Biochemist: The target is UPF0235 protein IRI77_36870, from Bryobacterales: MDLDALRNSLKTDGRLALQIRVIPKSPKTQWAGELGDGSLKVKLAAVPEKGKANEELIRFLAGEFGVRRQQVEIVAGATNPHKQVRIIA

The starting nanobody, numbered sequentially along its chain, is: QVQLVESGGGLVQAGGSLRLSCAASGSVSRIFDVGWYRQAPGKERELVAAITLRNGRTYYADSVKGRFTISRDNAKNTVYLQMNSLKPEDTAVYYCAALLLNVPGDYWGQGTQVTVSS

The two are predicted to dock like this:
Amino acid sequence: MDLDALRNSLKTDGRLALQIRVIPKSPKTQWAGELGDGSLKVKLAAVPEKGKANEELIRFLAGEFGVRRQQVEIVAGATNPHKQVRIIA
Amino acid sequence: QVQLVESGGGLVQAGGSLRLSCAASGSVSRIFDVGWYRQAPGKERELVAAITLRNGRTYYADSVKGRFTISRDNAKNTVYLQMNSLKPEDTAVYYCAALLLNVPGDYWGQGTQVTVSS
């Protein structure tokens, strides 16, 4: 997983799109590698109920990419462990 | 690979309108978001507007809000930028750029010149 290339792309172009697979009910929110299709895995310290996992994912990605939470949008998969996320810097 | 071709640029008087087109070809199903950027001489390239192709969600820079409208025609694989109430400071080369999931960087078109005279 080359997170620095993604961070540099966000800085240079002002936009980033991520395919994310979430794993809820984890003790700590963290990156967990990637799948064979290139999806980035994220363990979430959140239960998979009404928006809690999504809020934790948004918080985590905002911190990891140095943006505010409102700059992170879950575009697809709000109720699905496979999520598509757009970040605009 | 994705290829993008811009069209619709030209010379227009201040207060006028132009419509830019961005036609995509190649692996178009992989395109997540299309953005319009502009670059004036001696300035950094700036993101002006963007649209997410799946859900139509838009973004606009503050400098163009209320004057520019981005839209899409997914059947034609084309994204449009309607530019109204143009000002001389909108003069720039306008580029469309395609953003793919988990791919660092954009695929860029060649650009189209927009010149707004006073």
């Amino acid at each position: 997983m080359d997170l620095d290339a993604l961070r540099n792309s966000l800085k240079t172009d002002g936009r980033l799109a991520l395919q994310i697979r979430v794993i809820p009910k984890s003790p700590k929110t963290q990156w967990a590698g990637e799948l064979g299709d290139g999806s980035l895995k994220v363990k979430l310290a959140a239960v998979p109920e009404k928006g809690k996992a999504n809020e934790e994912l948004i918080r985590f990605l905002a911190g990891e990419f140095g943006v505010r939470r409102q700059q992170v949008e879950i575009v697809a998969g709000a109720t699905n462990p496979h999520k598509q996320v757009r970040i605009i810097a | 690979q994705v290829q993008l071709v811009e069209s619709g640029g030209g010379l227009v008087q201040a207060g006028g309108s132009l419509r830019l087109s961005c036609a995509a070809s190649g692996s178009v199903s992989r395109i997540f978001d299309v953005g319009w950027y502009r670059q004036a001489p001696g300035k950094e390239r700036e993101l002006v507007a963007a649209i997410t192709l799946r859900n139509g969600r838009t973004y606009y820079a503050d400098s163009v809000k209320g004057r520019f409208t981005i839209s899409r025609d997914n059947a034609k694989n084309t994204v449009y930028l309607q530019m109204n109430s143009l000002k001389p400071e909108d003069t720039a080369v306008y580029y469309c750029a395609a953003l793919l999931l988990n791919v660092p960087g954009d695929y860029w078109g060649q650009g189209t010149q927009v010149t707004v005279s006073s």

Structural biologist: All the structures and outcomes we discuss are computed predictions, plausible but unconfirmed by measurement.

Biochemist: The first step changes the nanobody's CDR3, with Pro104 to Tyr and Asp106 to Glu. Pro104 rests on the target's helical Ala5 and Leu6, while Asp106 pairs with its Arg15 and makes a backbone hydrogen bond to its Asp13.

Structural biologist: That ranks worse, and no reliable complex emerges. Tyrosine may fit poorly against the helix, and glutamate keeps a negative charge near target Asp13.

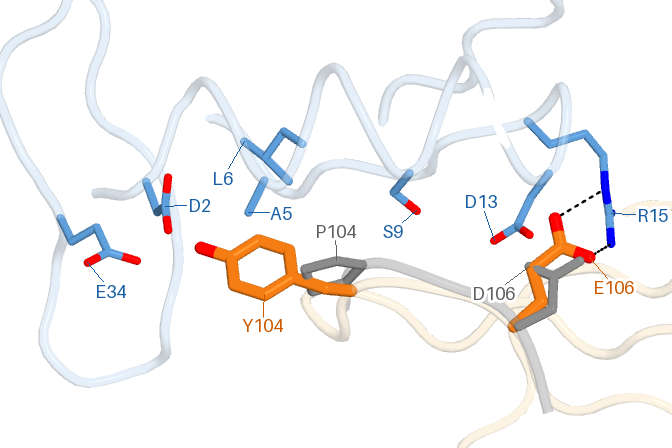
Pro104 to Tyr and Asp106 to Glu near target Ala5, Leu6, Asp13 and Arg15, with old side chains gray, new ones orange and target residues blue. Throughout, dashed lines are the polar contacts of just the one model drawn; the text goes by what most predictions agree on, which may be fewer bonds.

Biochemist: What about Gly35 to Asn in CDR1, with Leu101 to Ile in CDR3? Gly35 grazes target Arg15, and Leu101 lies against target Ala17, Leu18, Gln19 and Gln84.

Structural biologist: Computed binding goes down, leaving the placement uncertain. Isoleucine branches nearer the backbone, so shape may matter here, though asparagine could also cause crowding.

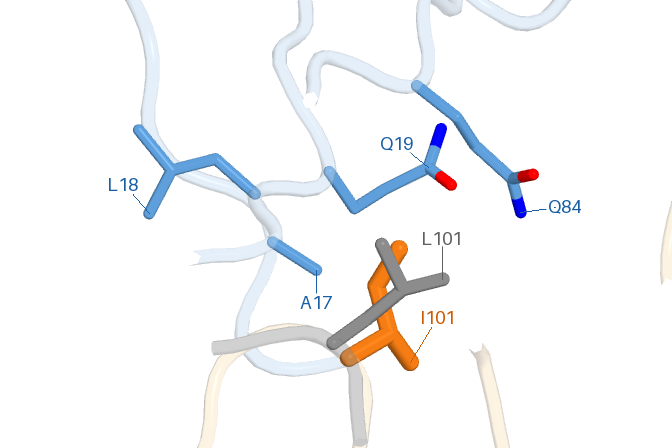
Leu101 to Ile beside target Ala17, Leu18, Gln19 and Gln84.

Biochemist: Next are Arg54 to Tyr in CDR2 and Pro104 to Gly. Arg54 only brushes target Ala76 and Gln84; Pro104 meets the helix.

Structural biologist: The pair is computed to be unfavorable, with no dependable pose. Glycine removes proline's packing surface and rigidity, which may loosen the loop.

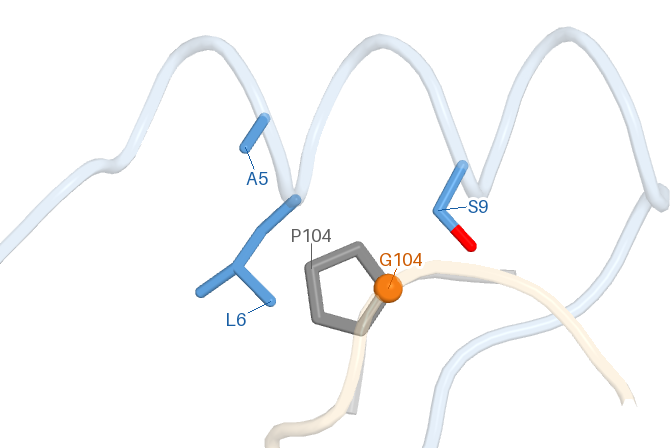
Pro104 to Gly near target Ala5, Leu6 and Ser9.

Biochemist: And Asp33 to Gln in CDR1, with Asn102 to Val in CDR3? Asp33 forms salt bridges with target Arg15 and Arg86. Asn102 hydrogen-bonds to the target backbone at Ala17, Gln19 and Gly38.

Structural biologist: This is predicted to bind far worse, and its position is unresolved. Glutamine lacks the charge for salt bridges, and valine's side chain cannot hydrogen-bond. Either loss could be responsible.

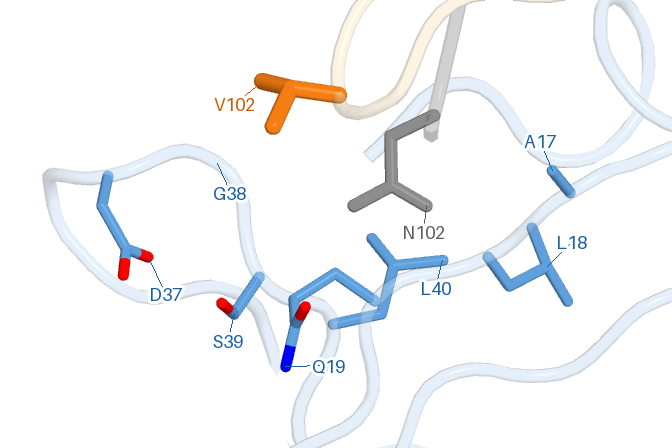
Asn102 to Val, overlaid on the earlier pose, near target Ala17, Gln19 and Gly38.

Biochemist: Take Thr52 to Tyr in CDR2, with Pro104 to Leu. Thr52 touches target Val75 and hydrogen-bonds to target Arg86, while Pro104 sits on Ala5 and Leu6 of the helix.

Structural biologist: Computed binding drops sharply, without a credible arrangement. The tyrosine may be too bulky, and leucine, although hydrophobic, cannot constrain the backbone as proline does.

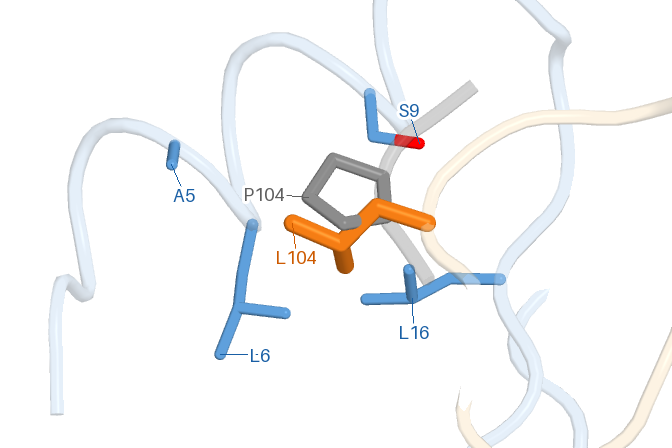
Pro104 to Leu near target Ala5, Leu6, Ser9 and Leu16.

Biochemist: How do Asp33 to Trp and Arg54 to Leu fare? Asp33 pairs with the target's arginines, and Arg54 skims its Ala76 and Gln84.

Structural biologist: They are predicted to be very damaging, and the docking is doubtful. I suspect the large, neutral ring replacing an acid beside those positive charges.

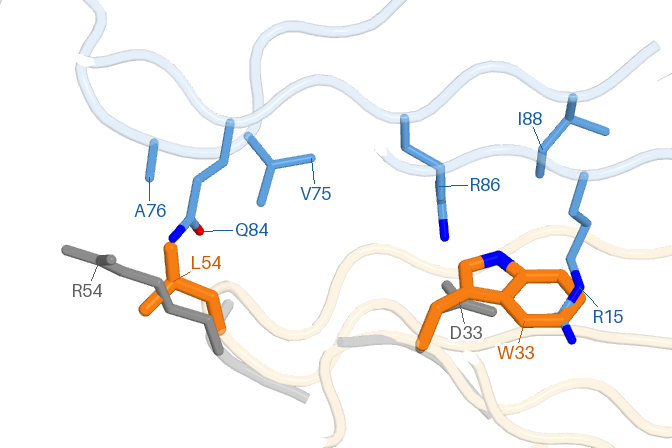
Asp33 to Trp and Arg54 to Leu, overlaid on the earlier pose, near target Arg15, Ala76, Gln84 and Arg86.

Biochemist: Now consider Leu99 to Met and Asp106 to Tyr in CDR3. Leu99 lines the target strand at Arg15, Leu16 and Ala17; Asp106 contacts target Asp13 and Arg15.

Structural biologist: The variant ranks far worse and has no trustworthy pose. Flexible methionine may fit the strand less snugly, or tyrosine may crowd target Asp13.

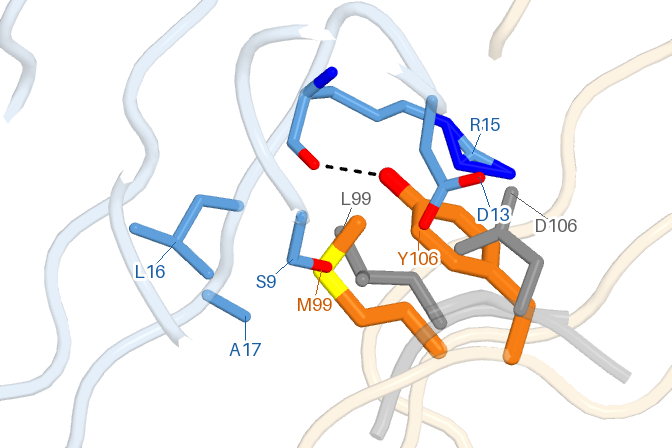
Leu99 to Met and Asp106 to Tyr near target Asp13, Arg15, Leu16 and Ala17.

Biochemist: What of Val34 to Glu in CDR1, with Leu101 to His? Val34 hardly reaches target Arg15, whereas Leu101 covers target Ala17 through Gln19, and Gln84.

Structural biologist: Computed binding falls steeply, with no clear binding mode. Histidine is flatter and more polar than leucine. Position 34 also typically faces a nanobody's core, where charge is costly.

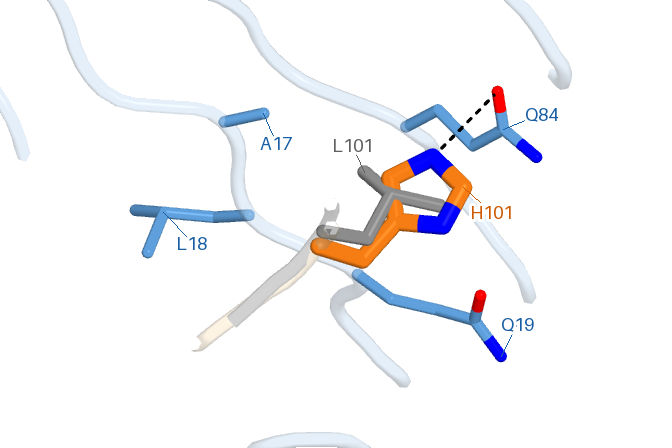
Leu101 to His beside target Ala17, Leu18, Gln19 and Gln84.

Biochemist: Then come Asp33 to Glu and, in CDR2, Thr58 to Pro. Asp33 bridges target Arg15 and Arg86, and Thr58 has just a glancing contact with the latter.

Structural biologist: This ranks far better and becomes the best design so far. Glu33 keeps the salt bridge to target Arg15 only, and Pro58 makes no lasting contact. Binder Asn102 gains packing on target Leu40, while binder Tyr37 and Tyr59 lose target Asp13 and Ile88, respectively. These contacts don't explain the gain; a longer acid or a stiffer CDR2 might.

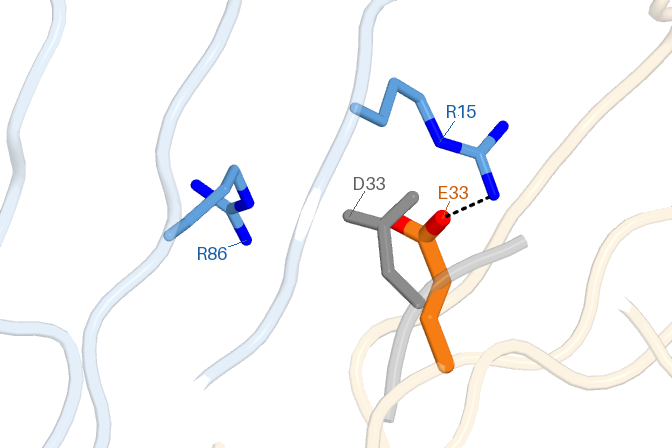
Asp33 to Glu with target Arg15 and Arg86.

Biochemist: On that design, what do Leu101 to Asp and Gly105 to Gln do? Leu101 packs around target Ala17, and the CDR3 backbone at Gly105 hydrogen-bonds to target Ser9.

Structural biologist: They are computed to be highly unfavorable, leaving the complex ill-defined. Aspartate puts charge where a hydrophobic side chain sat, and glutamine may obstruct the approach to the helix.

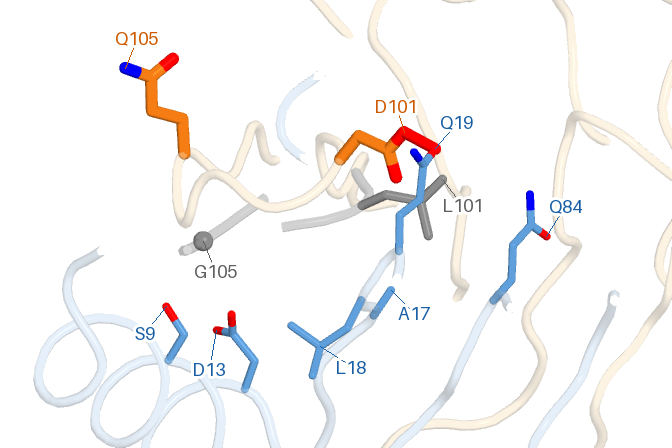
Leu101 to Asp and Gly105 to Gln near target Ser9, Ala17, Leu18 and Gln19.

Biochemist: How about Leu100 to Ile and Asn102 to Phe in CDR3? Leu100 scarcely meets target Ala17. Asn102 bonds to the target backbone and nestles against its Leu18, Gln19 and Leu40.

Structural biologist: Predicted binding is much worse, with no convincing pose. Phenylalanine, like valine earlier, lacks the amide that probably anchors this part of the loop.

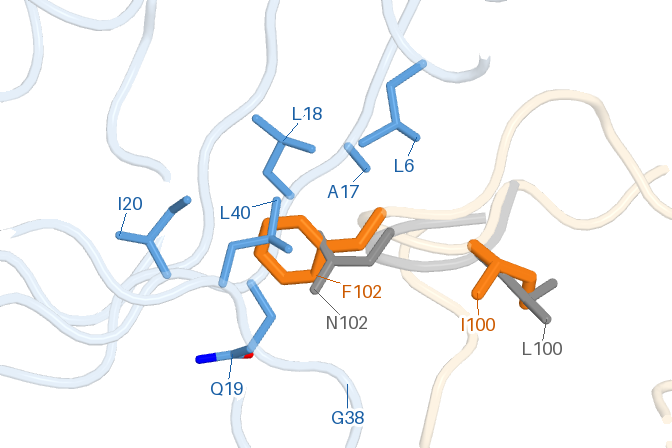
Leu100 to Ile and Asn102 to Phe, overlaid on the earlier pose, near target Ala17, Gln19, Gly38 and Leu40.

Biochemist: Suppose Phe32 to Thr in CDR1 accompanies Leu101 to Asp. Phe32 spans target Ala17, Val75, Gln84 and Arg86, and Leu101 shares the Ala17 and Gln84 patch.

Structural biologist: That ranks far worse, and the nanobody cannot be placed reliably. Both replacements are smaller and more polar, probably stripping hydrophobic cover from the target's sheet.

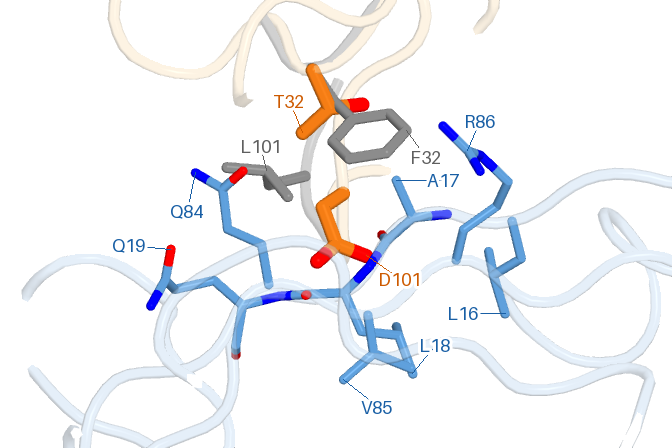
Phe32 to Thr and Leu101 to Asp, overlaid on the earlier pose, near target Ala17, Gln19, Gln84 and Arg86.

Biochemist: In CDR2, what about Thr52 to Asp with Arg54 to Tyr? Here Thr52 hydrogen-bonds to target Arg86, and Arg54 leans on target Ala76.

Structural biologist: Computed binding goes down a long way. Yet Asp52 forms a salt bridge with target Arg86, and Tyr54 packs against target Ala76 and Gln84. Binder Phe32 loses target Gln84, so the tyrosine may displace it, though that hardly explains so large a drop.

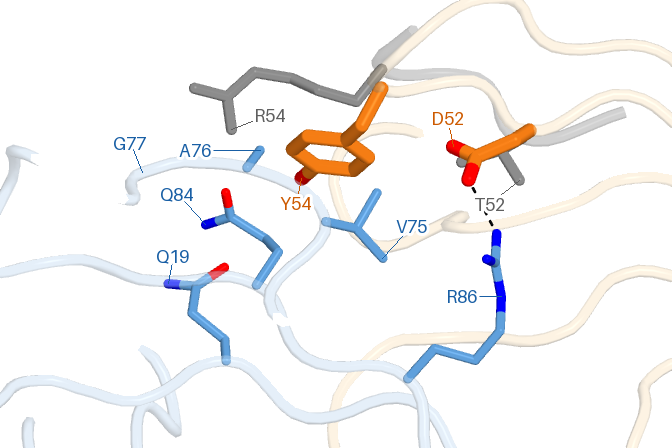
Thr52 to Asp and Arg54 to Tyr near target Ala76, Gln84 and Arg86.

Biochemist: Next are Arg57 to His in CDR2 and Leu100 to Arg. Arg57 pairs with target Glu73 but sits near the positive target Arg86; Leu100 grazes target Ala17.

Structural biologist: The pair is predicted to be advantageous and is carried forward. His57 hydrogen-bonds to target Glu73, packs on target Val75 and bonds through its backbone to target Arg86, while Arg100 stays peripheral. Binder Tyr37 regains target Asp13 and binder Asn55 bonds to the target's Val75 backbone, although binder Phe32 and Thr52 lose target Arg86. Relief of charge repulsion is a plausible reason.

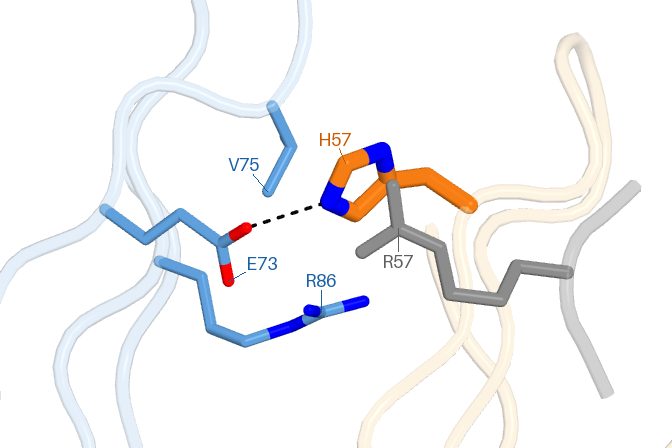
Arg57 to His with target Glu73, Val75 and Arg86.

Biochemist: And Val28 to Ile in CDR1, with Asp106 to Ser? Val28 has no stable target contact. Asp106 pairs with target Arg15 but lies against the negative target Asp13.

Structural biologist: Computed binding goes up, making this the best design so far. Ile28 stays off the target, and Ser106 hydrogen-bonds to target Asp13. A small, neutral donor there may be worth more than the lost salt bridge, though Ile28 could contribute indirectly.

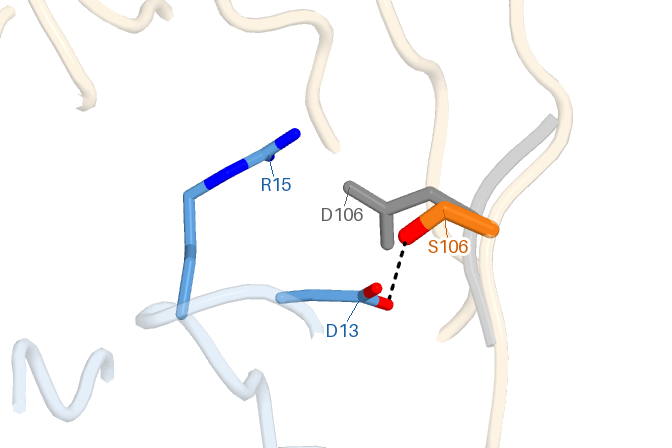
Asp106 to Ser with target Asp13 and Arg15.

Biochemist: What happens with Phe32 to Tyr and Pro58 to Ala? Phe32 now touches target Ala17, Val75 and Gln84, and Pro58's backbone bonds to target Arg86.

Structural biologist: They rank worse. Tyr32 gains a hydrogen bond to target Gln84 but leaves target Val75, as do binder Thr52 and Asn55. Ala58 only brushes target Arg86. The added hydroxyl or a looser CDR2 may pull the binder off that valine.

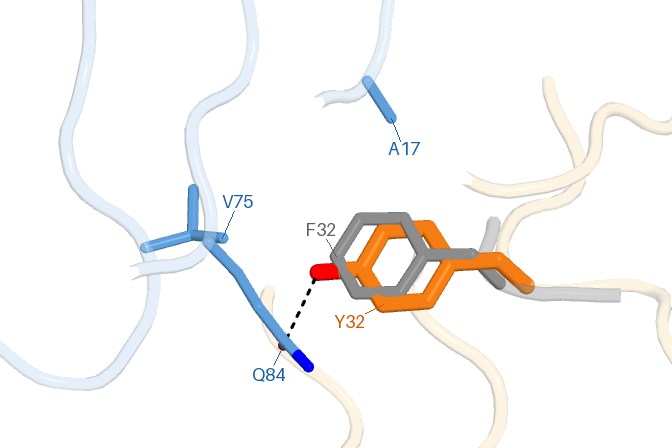
Phe32 to Tyr with target Ala17, Val75 and Gln84.

Biochemist: Consider Phe32 to Arg with Leu101 to Lys. Both existing residues pack on target Ala17 and Gln84.

Structural biologist: This is predicted to be severely damaging. Arg32 just skims target Gln84, and Lys101 retains only target Gln19. Neither covers target Ala17, probably because charged side chains prefer water to that nonpolar spot.

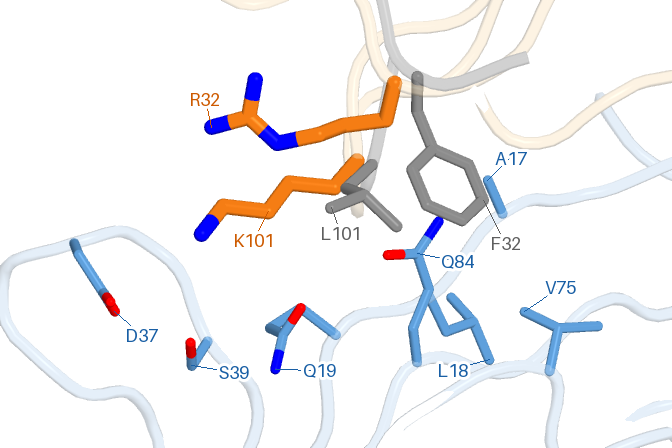
Phe32 to Arg and Leu101 to Lys near target Ala17, Gln19, Val75 and Gln84.

Biochemist: What about Ile51 to Tyr in CDR2 and Ala98 to Glu in CDR3? Ile51 lightly touches target Arg86, and Ala98 target Arg15.

Structural biologist: The variant is predicted to bind far worse. Neither new residue holds a target contact. Despite some gains around target Arg86, framework Tyr37 loses its bonds to target Asp13 and Arg15, and framework Leu47 leaves target Ile88. The larger side chains may distort the nanobody itself.

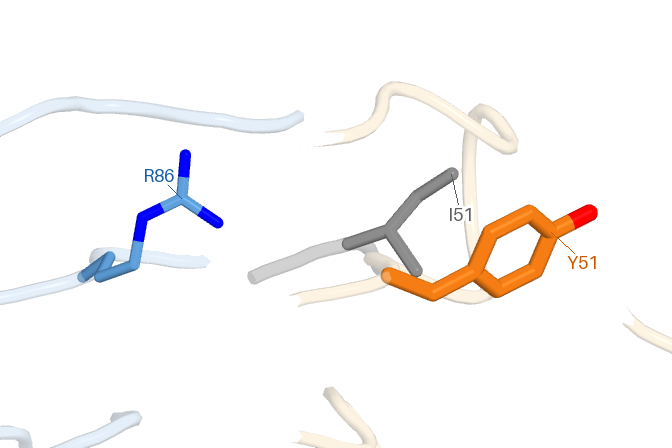
Ile51 to Tyr near target Arg86.

Biochemist: And Phe32 to Leu with Leu99 to Glu? Phe32 lies on target Ala17, Val75 and Gln84, and Leu99 along target Arg15 through Ala17.

Structural biologist: The combination is computed to be unfavorable. Leu32 trades target Val75 for Leu18 and Gln19. Glu99 gains a salt bridge to target Arg15 but approaches the negative target Asp13. Binder Ala97 loses its bond to that arginine and binder Leu101 leaves target Ala17, so repulsion and shifted packing may outweigh the gains.

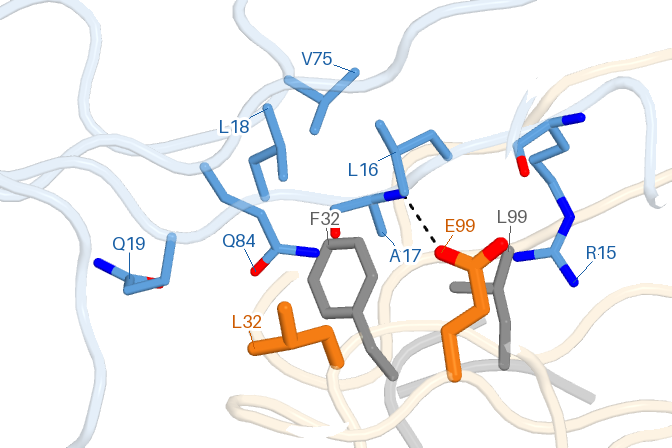
Phe32 to Leu and Leu99 to Glu near target Arg15, Ala17, Val75 and Gln84.

Biochemist: Which design comes out best overall?

Structural biologist: The one carrying Val28 to Ile, Asp33 to Glu, Arg57 to His, Thr58 to Pro, Leu100 to Arg and Asp106 to Ser. It ranks far better than the start, with a confidently predicted interface: QVQLVESGGGLVQAGGSLRLSCAASGSISRIFEVGWYRQAPGKERELVAAITLRNGHPYYADSVKGRFTISRDNAKNTVYLQMNSLKPEDTAVYYCAALRLNVPGSYWGQGTQVTVSS

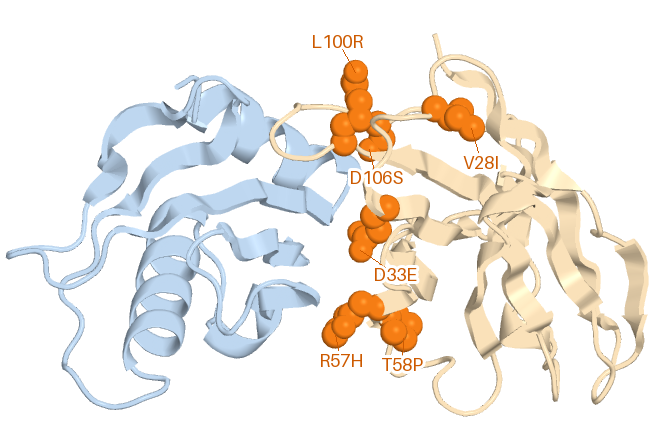
The final complex, with the target pale blue, the binder pale orange and side chains that differ from the start as orange spheres.

Biochemist: So what does this target want from a binder?

Structural biologist: Mutations came in pairs, so individual roles are inferences. The predictions favor hydrophobic cover of the target's sheet around Ala17, Val75 and Gln84, supplied by binder Phe32, Leu99 and Leu101. They favor Asn102 for bonding to the target backbone, and compact Pro104 and Gly105 against the helix.

They also favor carefully placed charge. Binder Glu33 pairs with both target Arg15 and Arg86 in the final model, supported by framework Tyr37 and Leu47 at that Arg15. Small, neutral Ser106 suits target Asp13, and His57, beside Pro58, engages target Glu73 without repelling target Arg86.

They disfavor losing the acid at binder position 33, putting charge at 32, 99 or 101, placing hydrophobic residues at 102, and adding bulk at barely contacting positions such as 51 and 98. An extra salt bridge is not enough when the surrounding packing suffers.